User: The target is an anti-sigma factor antagonist from Streptomycetaceae.

Target sequence: MTQISPSHIDPSSRATLTTARIGSVLVLRLAGELDLASGTILDEASATDASMIVFDLSRLDFCDSTGLNILLRLRLDAERRGIPVHVAAAPRQVARLLEITGAAQIFPMHDSVETAMSTLSGEQG

Starting antibody Fv, numbered sequentially along each chain: VH: EVKLLESGGGLVQPGGSLKLSCAASGFTFSNYWMNWVRQAPGKGLEWIGEISRSSKFINYTPSLKDKFIISRDNAKNTLYLQMIKVRSEDTALYYCVRDTPGLAALYSWGQGTLVTVSA VL: QAVVTQESALTTSPGETVTLTCRSSTGAMTYRRYANWVQEKPDHLFTGLIGGATNRLPGVPARFSGSLIGDKAALTITGAQTEDEAIYFCALAGPFHMVFGGGTKLTVL

Predicted complex (target, then binder):
């Protein structure tokens, strides 16, 4: 079994996750709608080791307070393991949620995954 | 009453620079995303860009990126547009626009300031 | 970049229902789902009417409504009035920018 069908991930969920590794950086690309139905979407990623985790939000259409809590929970777990978590490419509507909730002050925010990854060049910025 | 008053327009030569201002009153400026929009003579509207409440997020029309710099000073209730190396096609009325809370809609508009680029 | 297309002109009469449409060249759902409608009256008097494709903004008369029809955003004026004679711009919002249509001149005779 090489692929779990979308019907096994929670058919009410609009969110999908694509995972990529670029060197020691784990990139988590979220697409669709991140909400209450997305509760387990990050479970496997939270156990993965990396030098940095970057949420790529460029394809995220919707995120409510429940969706945001899913991101914050991964951040909490990753940072307990010494893994910084950054956010890249938040679309306009998601950016408004991040700003009004204060999450934009919690996550290092970047215009792109590439910019987020540049923080590992040995400069402390 | 919401008031948005643009200023700083005028005659500028090609290759020059100009900084536009928008004075805001009648609302809590720091709670709103702000926008710049322009209209060339006899033409439609072109969205230039937007800036978030704390300037954490700034977005531009892709073809206008690097031609304009949007900034704000929340202590002065003022929105800014820096124009760089202007060209004749930048001749337009420039509007300051406040969004709608929660909808990101282009609700409240200023009267505009005219920029004329002429040799 | 997406091109946003609107009817160039429409004519209606007082009391009639008229629908203006707005379409992205890409047909992308994100663009039309976040549609804005803006009214321009003489001497560059702009005000927003609709945000988020369907949400009437404060102070906008109930005769204005926004909807999604197929791959288009739509502005409907139910029972048009003479003061509705204006230019109506659609703006479709992508994830990182907005694009205006060319505007529809509505004549109310």
């Amino acid at each position: 079994m090489t692929q779990i069908s979308p019907s096994h991930i929670d058919p009410s969920s609009r969110a999908t996750l694509t995972t990529a590794r670029i060197g020691s950086v784990l990139v988590l690309r979220l697409a669709g709608e991140l909400d209450l139905a997305s509760g387990t979407i990050l479970d496997e990623a939270s156990a993965t080791d990396a030098s940095m985790i970057v949420f790529d939000l460029s394809r995220l259409d919707f995120c409510d307070s429940t969706g945001l809590n899913i991101l914050l929970r991964l951040r909490l777990d990753a940072e307990r393991r010494g893994i910084p978590v950054h956010v890249a490419a938040a679309p306009r509507q998601v950016a408004r949620l991040l700003e009004i909730t204060g999450a934009a002050q919690i996550f290092p925010m970047h215009d792109s995954v590439e910019t987020a990854m540049s923080t590992l060049s040995g400069e402390q910025g | 009453e919401v008031k948005l008053l643009e200023s700083g327009g005028g005659l500028v030569q090609p290759g020059g620079s100009l900084k536009l201002s928008c004075a805001a009153s009648g609302f809590t400026f720091s709670n709103y995303w702000m926008n710049w929009v322009r209209q060339a003579p006899g033409k439609g509207l072109e969205w230039i860009g937007e800036i978030s409440r704390s300037s954490k997020f700034i977005n531009y029309t892709p073809s206008l990126k690097d031609k304009f710099i949007i900034s704000r000073d929340n202590a002065k209730n003022t929105l800014y547009l820096q124009m760089i190396k202007v060209r004749s096609e930048d001749t337009a009325l420039y509007y300051c626009v406040r969004d709608t809370p929660g909808l990101a809609a282009l609700y409240s508009w200023g009267q505009g300031t005219l920029v004329t680029v002429s040799a | 970049q997406a091109v946003v297309t609107q009817e160039s002109a429409l004519t209606t009469s007082p009391g009639e229902t008229v629908t203006l449409t707005c379409r992205s060249s890409t047909g992308a759902m994100t663009y039309r789902r976040y549609a804005n409608w803006v009214q321009e009256k003489p001497d560059h008097l702009f005000t927003g009417l609709i945000g988020g494709a369907t949400n009437r903004l404060p102070g906008v008369p109930a005769r204005f409504s926004g909807s999604l029809i197929g791959d288009k955003a739509a502005l409907t004026i139910t029972g048009a009035q003479t003061e509705d004679e204006a230019i109506y711009f659609c703006a479709l919002a992508g994830p990182f920018h907005m694009v205006f249509g060319g505007g529809t001149k509505l004549t109310v005779l």

Expert: All structures and binding changes here come from computational prediction, not from measurement.

User: The first trial is VL P95->K. The proline packs on target P91 and shares a backbone hydrogen bond with R92. Good or bad for binding?

Expert: Good, by the prediction, and this becomes the best design so far. Lysine keeps those contacts, reaches along the target's S58 to D61 loop and forms a salt bridge with D61. Its length and positive charge probably suit that acidic spot.

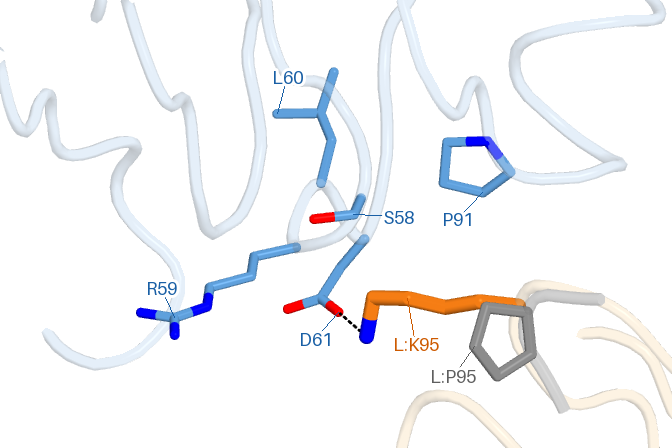
VL P95->K beside target S58 to D61 and P91, with the old side chain gray, the new one orange and target residues blue. The close-ups each come from a single predicted structure, whose polar contacts are dashed; the text follows the consensus of the predictions, so the two can differ.

User: Is VH R53->K with VH D99->Y favourable? The arginine hydrogen-bonds and forms a salt bridge with target E99, while the aspartate pairs with target R96.

Expert: No, it is predicted to be strongly unfavourable. The lysine merely packs on target E99, and the tyrosine hydrogen-bonds to target R92 instead. Losing both charge pairs is the likely cost, though their shares are unclear.

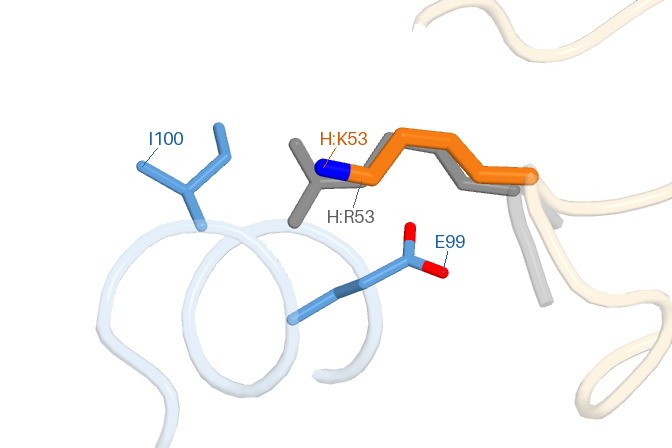
VH R53->K near target E99 and I100.

User: Describe the affinity change from VH F57->P with VL R33->L. The phenylalanine packs on target A95, A104 and M109, and the arginine pairs with target E33.

Expert: Predicted affinity falls. Proline touches only A95, leucine makes no steady contact, and the pose shifts, losing hydrogen bonds to target E99. VL R32 takes over the E33 salt bridge, so the uncovered hydrophobic patch may be the greater loss.

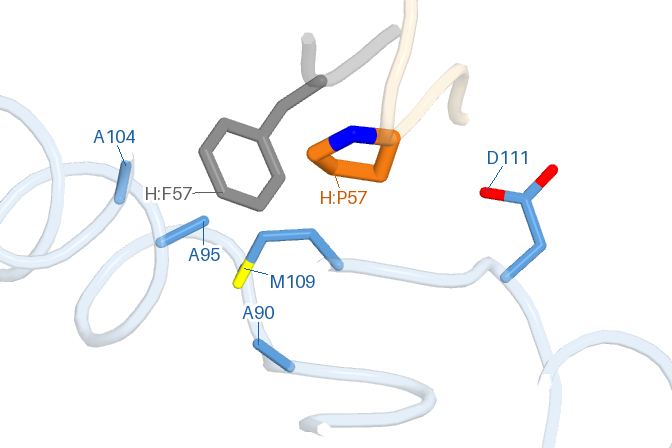
VH F57->P near target A95, A104 and M109.

User: VL M98 only grazes target R92. Is VL M98->Y likely to make the binder stickier?

Expert: No, likely less sticky. Tyrosine packs on R92 and hydrogen-bonds to it, while VL K95 loses its packing on target L60. The ring may crowd its neighbours, but the contacts don't clearly explain the drop.

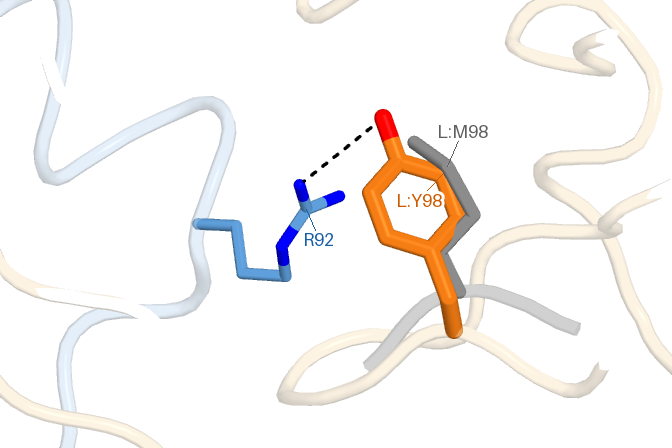
VL M98->Y beside target R92.

User: Next come VH K56->I and VL A28->P. The lysine hydrogen-bonds to the backbone of target A104, and the alanine has no steady contact. Good or bad?

Expert: Good in the model, so both carry forward. Isoleucine packs on target A104 and M109, plausibly a better match for that nonpolar patch. Proline makes no steady contact but could reshape its loop, where VL R32 replaces VL R33 as the partner of target E33. Either mutation could contribute.

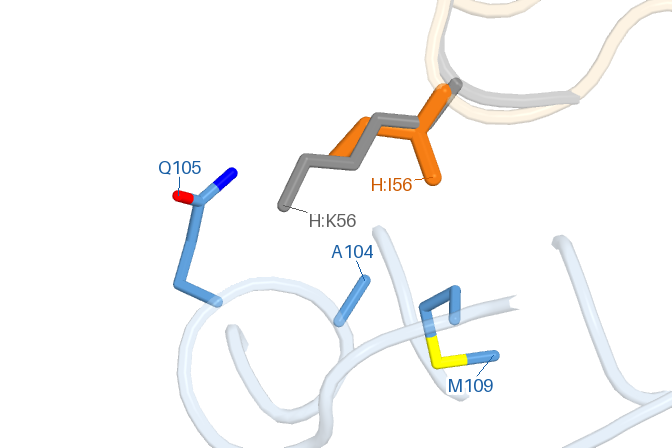
VH K56->I near target A104, Q105 and M109.

User: Could you say whether VH A104->V with VL K95->Y is favourable? The alanine packs on target R96, and the lysine engages target R59, D61, P91 and R92.

Expert: It is predicted to be unfavourable. Valine packs on target R92 and R96, and tyrosine hydrogen-bonds to D61 without a charge pair. Salt bridges from VH E50 to target R96 and from VH R53 to target E99 also vanish. Weaker charge pairing probably matters, whichever mutation drives it.

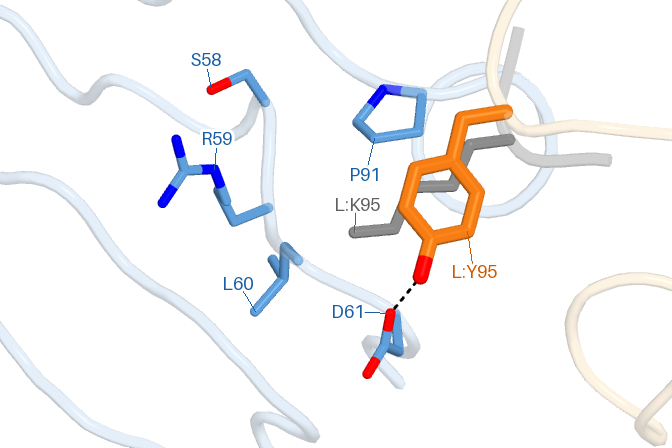
VL K95->Y beside target S58 to D61 and P91.

User: What does VL F96->L do to affinity? The ring rests on target S58, A89, A90 and P91.

Expert: Predicted affinity falls. Leucine leaves that surface and just brushes target R92. Hydrophobicity alone seems insufficient here, and the broad ring is probably needed to span these small residues.

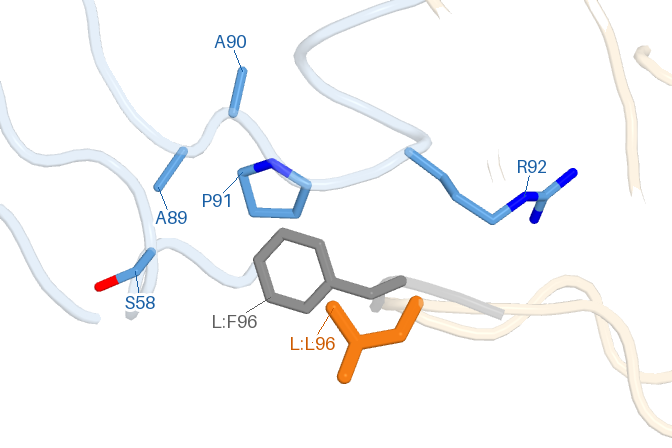
VL F96->L near target S58 and A89 to R92.

User: Would VH W33->A with VH E50->W make it stickier? The tryptophan packs on target A95, R96 and E99 and hydrogen-bonds to E99. The glutamate bridges target R92 and R96.

Expert: No, likely far less sticky. Alanine makes no steady contact, and the new tryptophan lies against both arginines without offsetting their charge. The pair removes central packing and salt bridges together, and either loss could be costly.

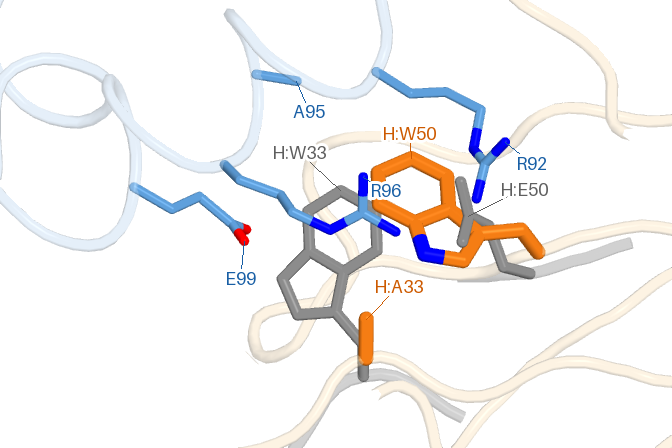
VH E50->W and VH W33->A near target R92, A95, R96 and E99.

User: Good or bad: VH S52->T with VL R32->H? The serine hydrogen-bonds to target E99. The arginine packs on target F62 and pairs with E33.

Expert: Very bad, according to the prediction. Threonine hardly reaches target E99, histidine has no steady contact, and the pose shifts, breaking VH R53's hydrogen bonds to E99. Threonine's extra methyl may not fit, though this trial can't separate the mutations.

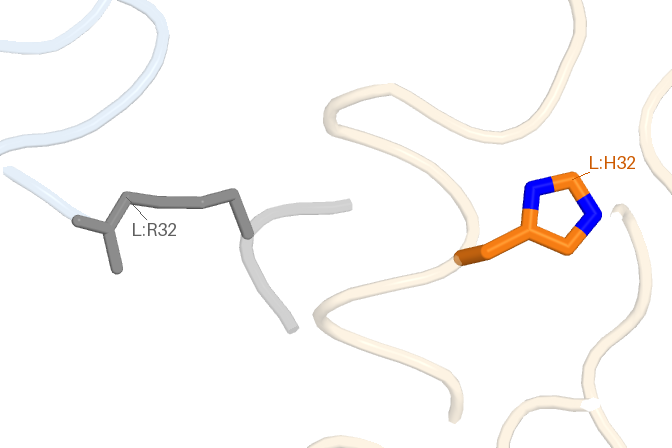
VL R32->H, with the old binder laid onto the new pose and no target residue close enough to draw.

User: Is VL R32->M favourable on its own, at that same contact with target E33 and F62?

Expert: It is predicted to be neutral, so the best design so far stands. Methionine makes no steady contact, which suggests that this salt bridge is dispensable. That points toward VH S52->T in the previous trial, although histidine may behave differently from methionine.

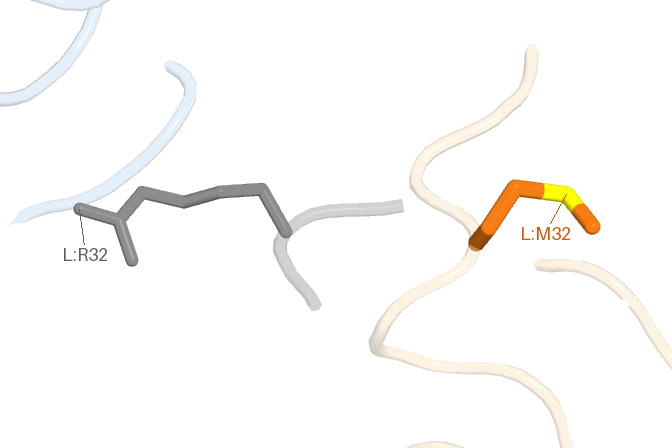
VL R32->M, with the old binder laid onto the new pose and no target residue within drawing range.

User: Describe the effect of VH S52->K with VH F57->Y. The serine bonds to target E99, and the phenylalanine covers target A95, L98, A104 and M109.

Expert: Predicted affinity falls sharply. The model cannot place the binder with confidence, so there are no reliable new contacts to explain why.

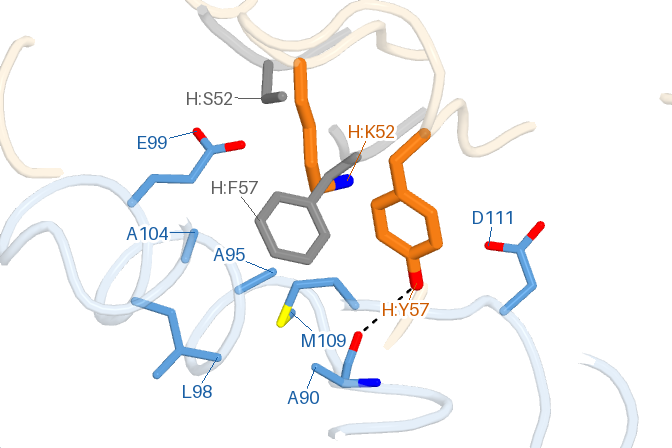
VH F57->Y and VH S52->K near target A95, L98, E99, A104 and M109.

User: Is VH S52->K alone, replacing that hydrogen bond to target E99, likely to be stickier?

Expert: No, likely much less sticky. Despite its opposite charge, lysine doesn't pair with target E99 and only skims A95. The pose shifts, and VH R53 and S54 lose backbone hydrogen bonds to target E99. As with threonine, there seems to be little room beyond serine. This mutation suffices for a large drop, leaving the effect of VH F57->Y unknown.

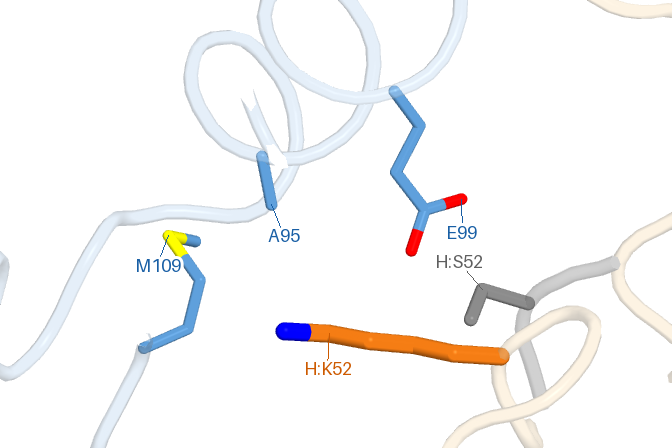
VH S52->K near target A95, E99 and M109.

User: Good or bad: VH D99->E with VL A93->S? The aspartate pairs with target R96, and the alanine lightly touches target R92.

Expert: Good, as modelled, and both join the best design so far. Glutamate keeps the R96 salt bridge with a longer reach, and serine adds a hydrogen bond to R92. Both plausibly suit these arginines, but neither is tested alone.

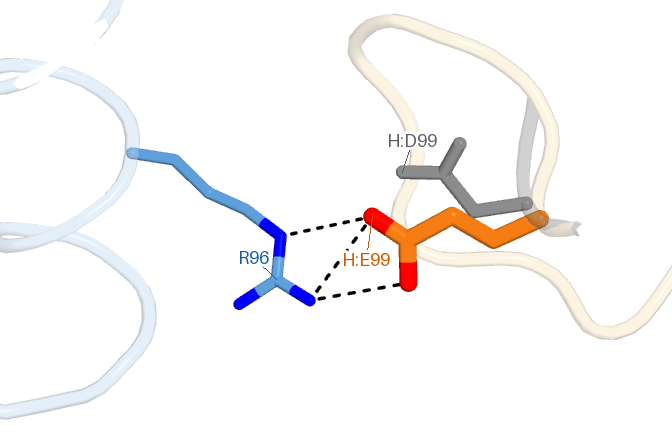
VH D99->E beside target R96.

User: Is VH I56->S with VH A104->S favourable? The isoleucine packs on target A104 and M109, and the alanine on target R96.

Expert: No, the prediction is unfavourable. VH S104 keeps its packing and adds a hydrogen bond to R96, but VH S56 leaves the nonpolar patch and only grazes target E99. The lost hydrophobic cover may outweigh the new bond.

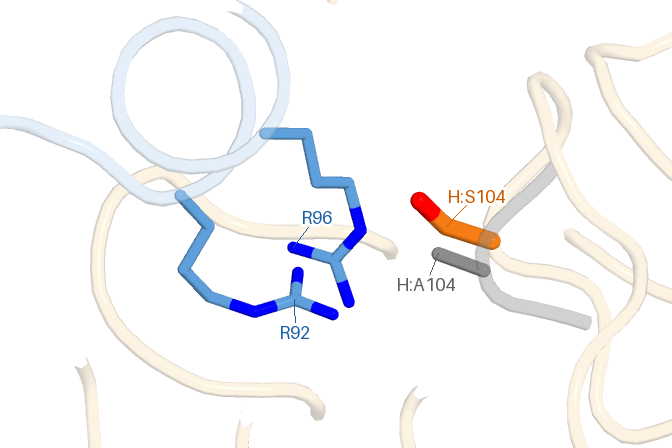
VH A104->S near target R92 and R96.

User: How does affinity respond to VH E50->M, at the glutamate bridging target R92 and R96?

Expert: Predicted affinity falls steeply. Methionine scarcely touches R92, and VL S93 loses its hydrogen bond there. VH E99 picks up a salt bridge to R92, apparently too little to compensate. Together with the tryptophan variant, this suggests that the position needs a negative charge.

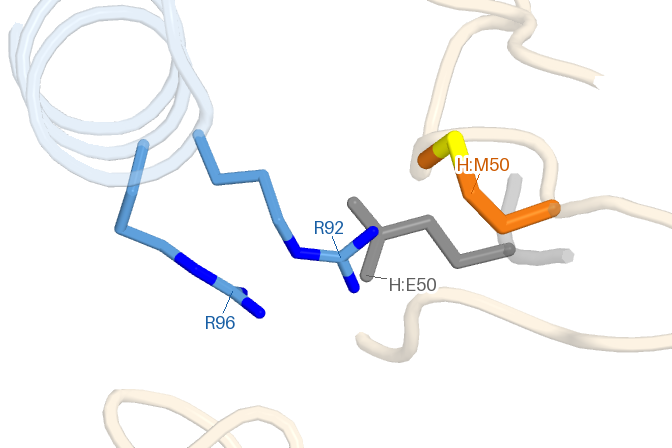
VH E50->M near target R92 and R96.

User: Which design is best overall?

Expert: The one carrying VH K56->I and D99->E with VL A28->P, A93->S and P95->K. It is predicted to bind far better than the start, with a confidently modelled interface.

Its sequence is: VH: EVKLLESGGGLVQPGGSLKLSCAASGFTFSNYWMNWVRQAPGKGLEWIGEISRSSIFINYTPSLKDKFIISRDNAKNTLYLQMIKVRSEDTALYYCVRETPGLAALYSWGQGTLVTVSA VL: QAVVTQESALTTSPGETVTLTCRSSTGPMTYRRYANWVQEKPDHLFTGLIGGATNRLPGVPARFSGSLIGDKAALTITGAQTEDEAIYFCALSGKFHMVFGGGTKLTVL

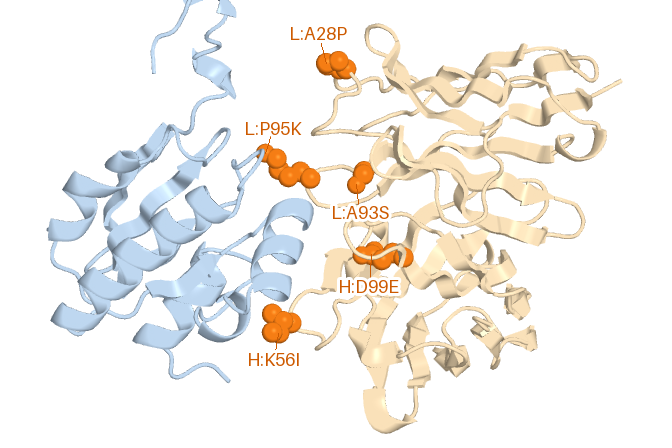
The whole final complex, with the target pale blue, the binder pale orange and side chains that differ from the start as orange spheres.

User: What does this target want from a binder?

Expert: The predictions favour charge pairing along the target's helix at R92, R96 and E99. The arginines take acids at VH 50 and VH 99, with a small hydrogen-bonding serine at VL 93. Target E99 is held by VH W33, VH R53 and the loop around a small VH S52. Target D61 favours a long, positive side chain at VL 95.

Hydrophobic packing completes the site. VH I56 and F57 share the patch formed by target A95, L98, A104 and M109, and the ring of VL F96 covers target S58, A89 and P91. The salt bridge from VL R32 to target E33 looks optional.

The predictions argue against neutralising VH 50, enlarging VH 52, shrinking the hydrophobic side chains or putting tyrosine at VL 98. They also suggest that an added hydrogen bond is no gain if it costs a central salt bridge or good packing.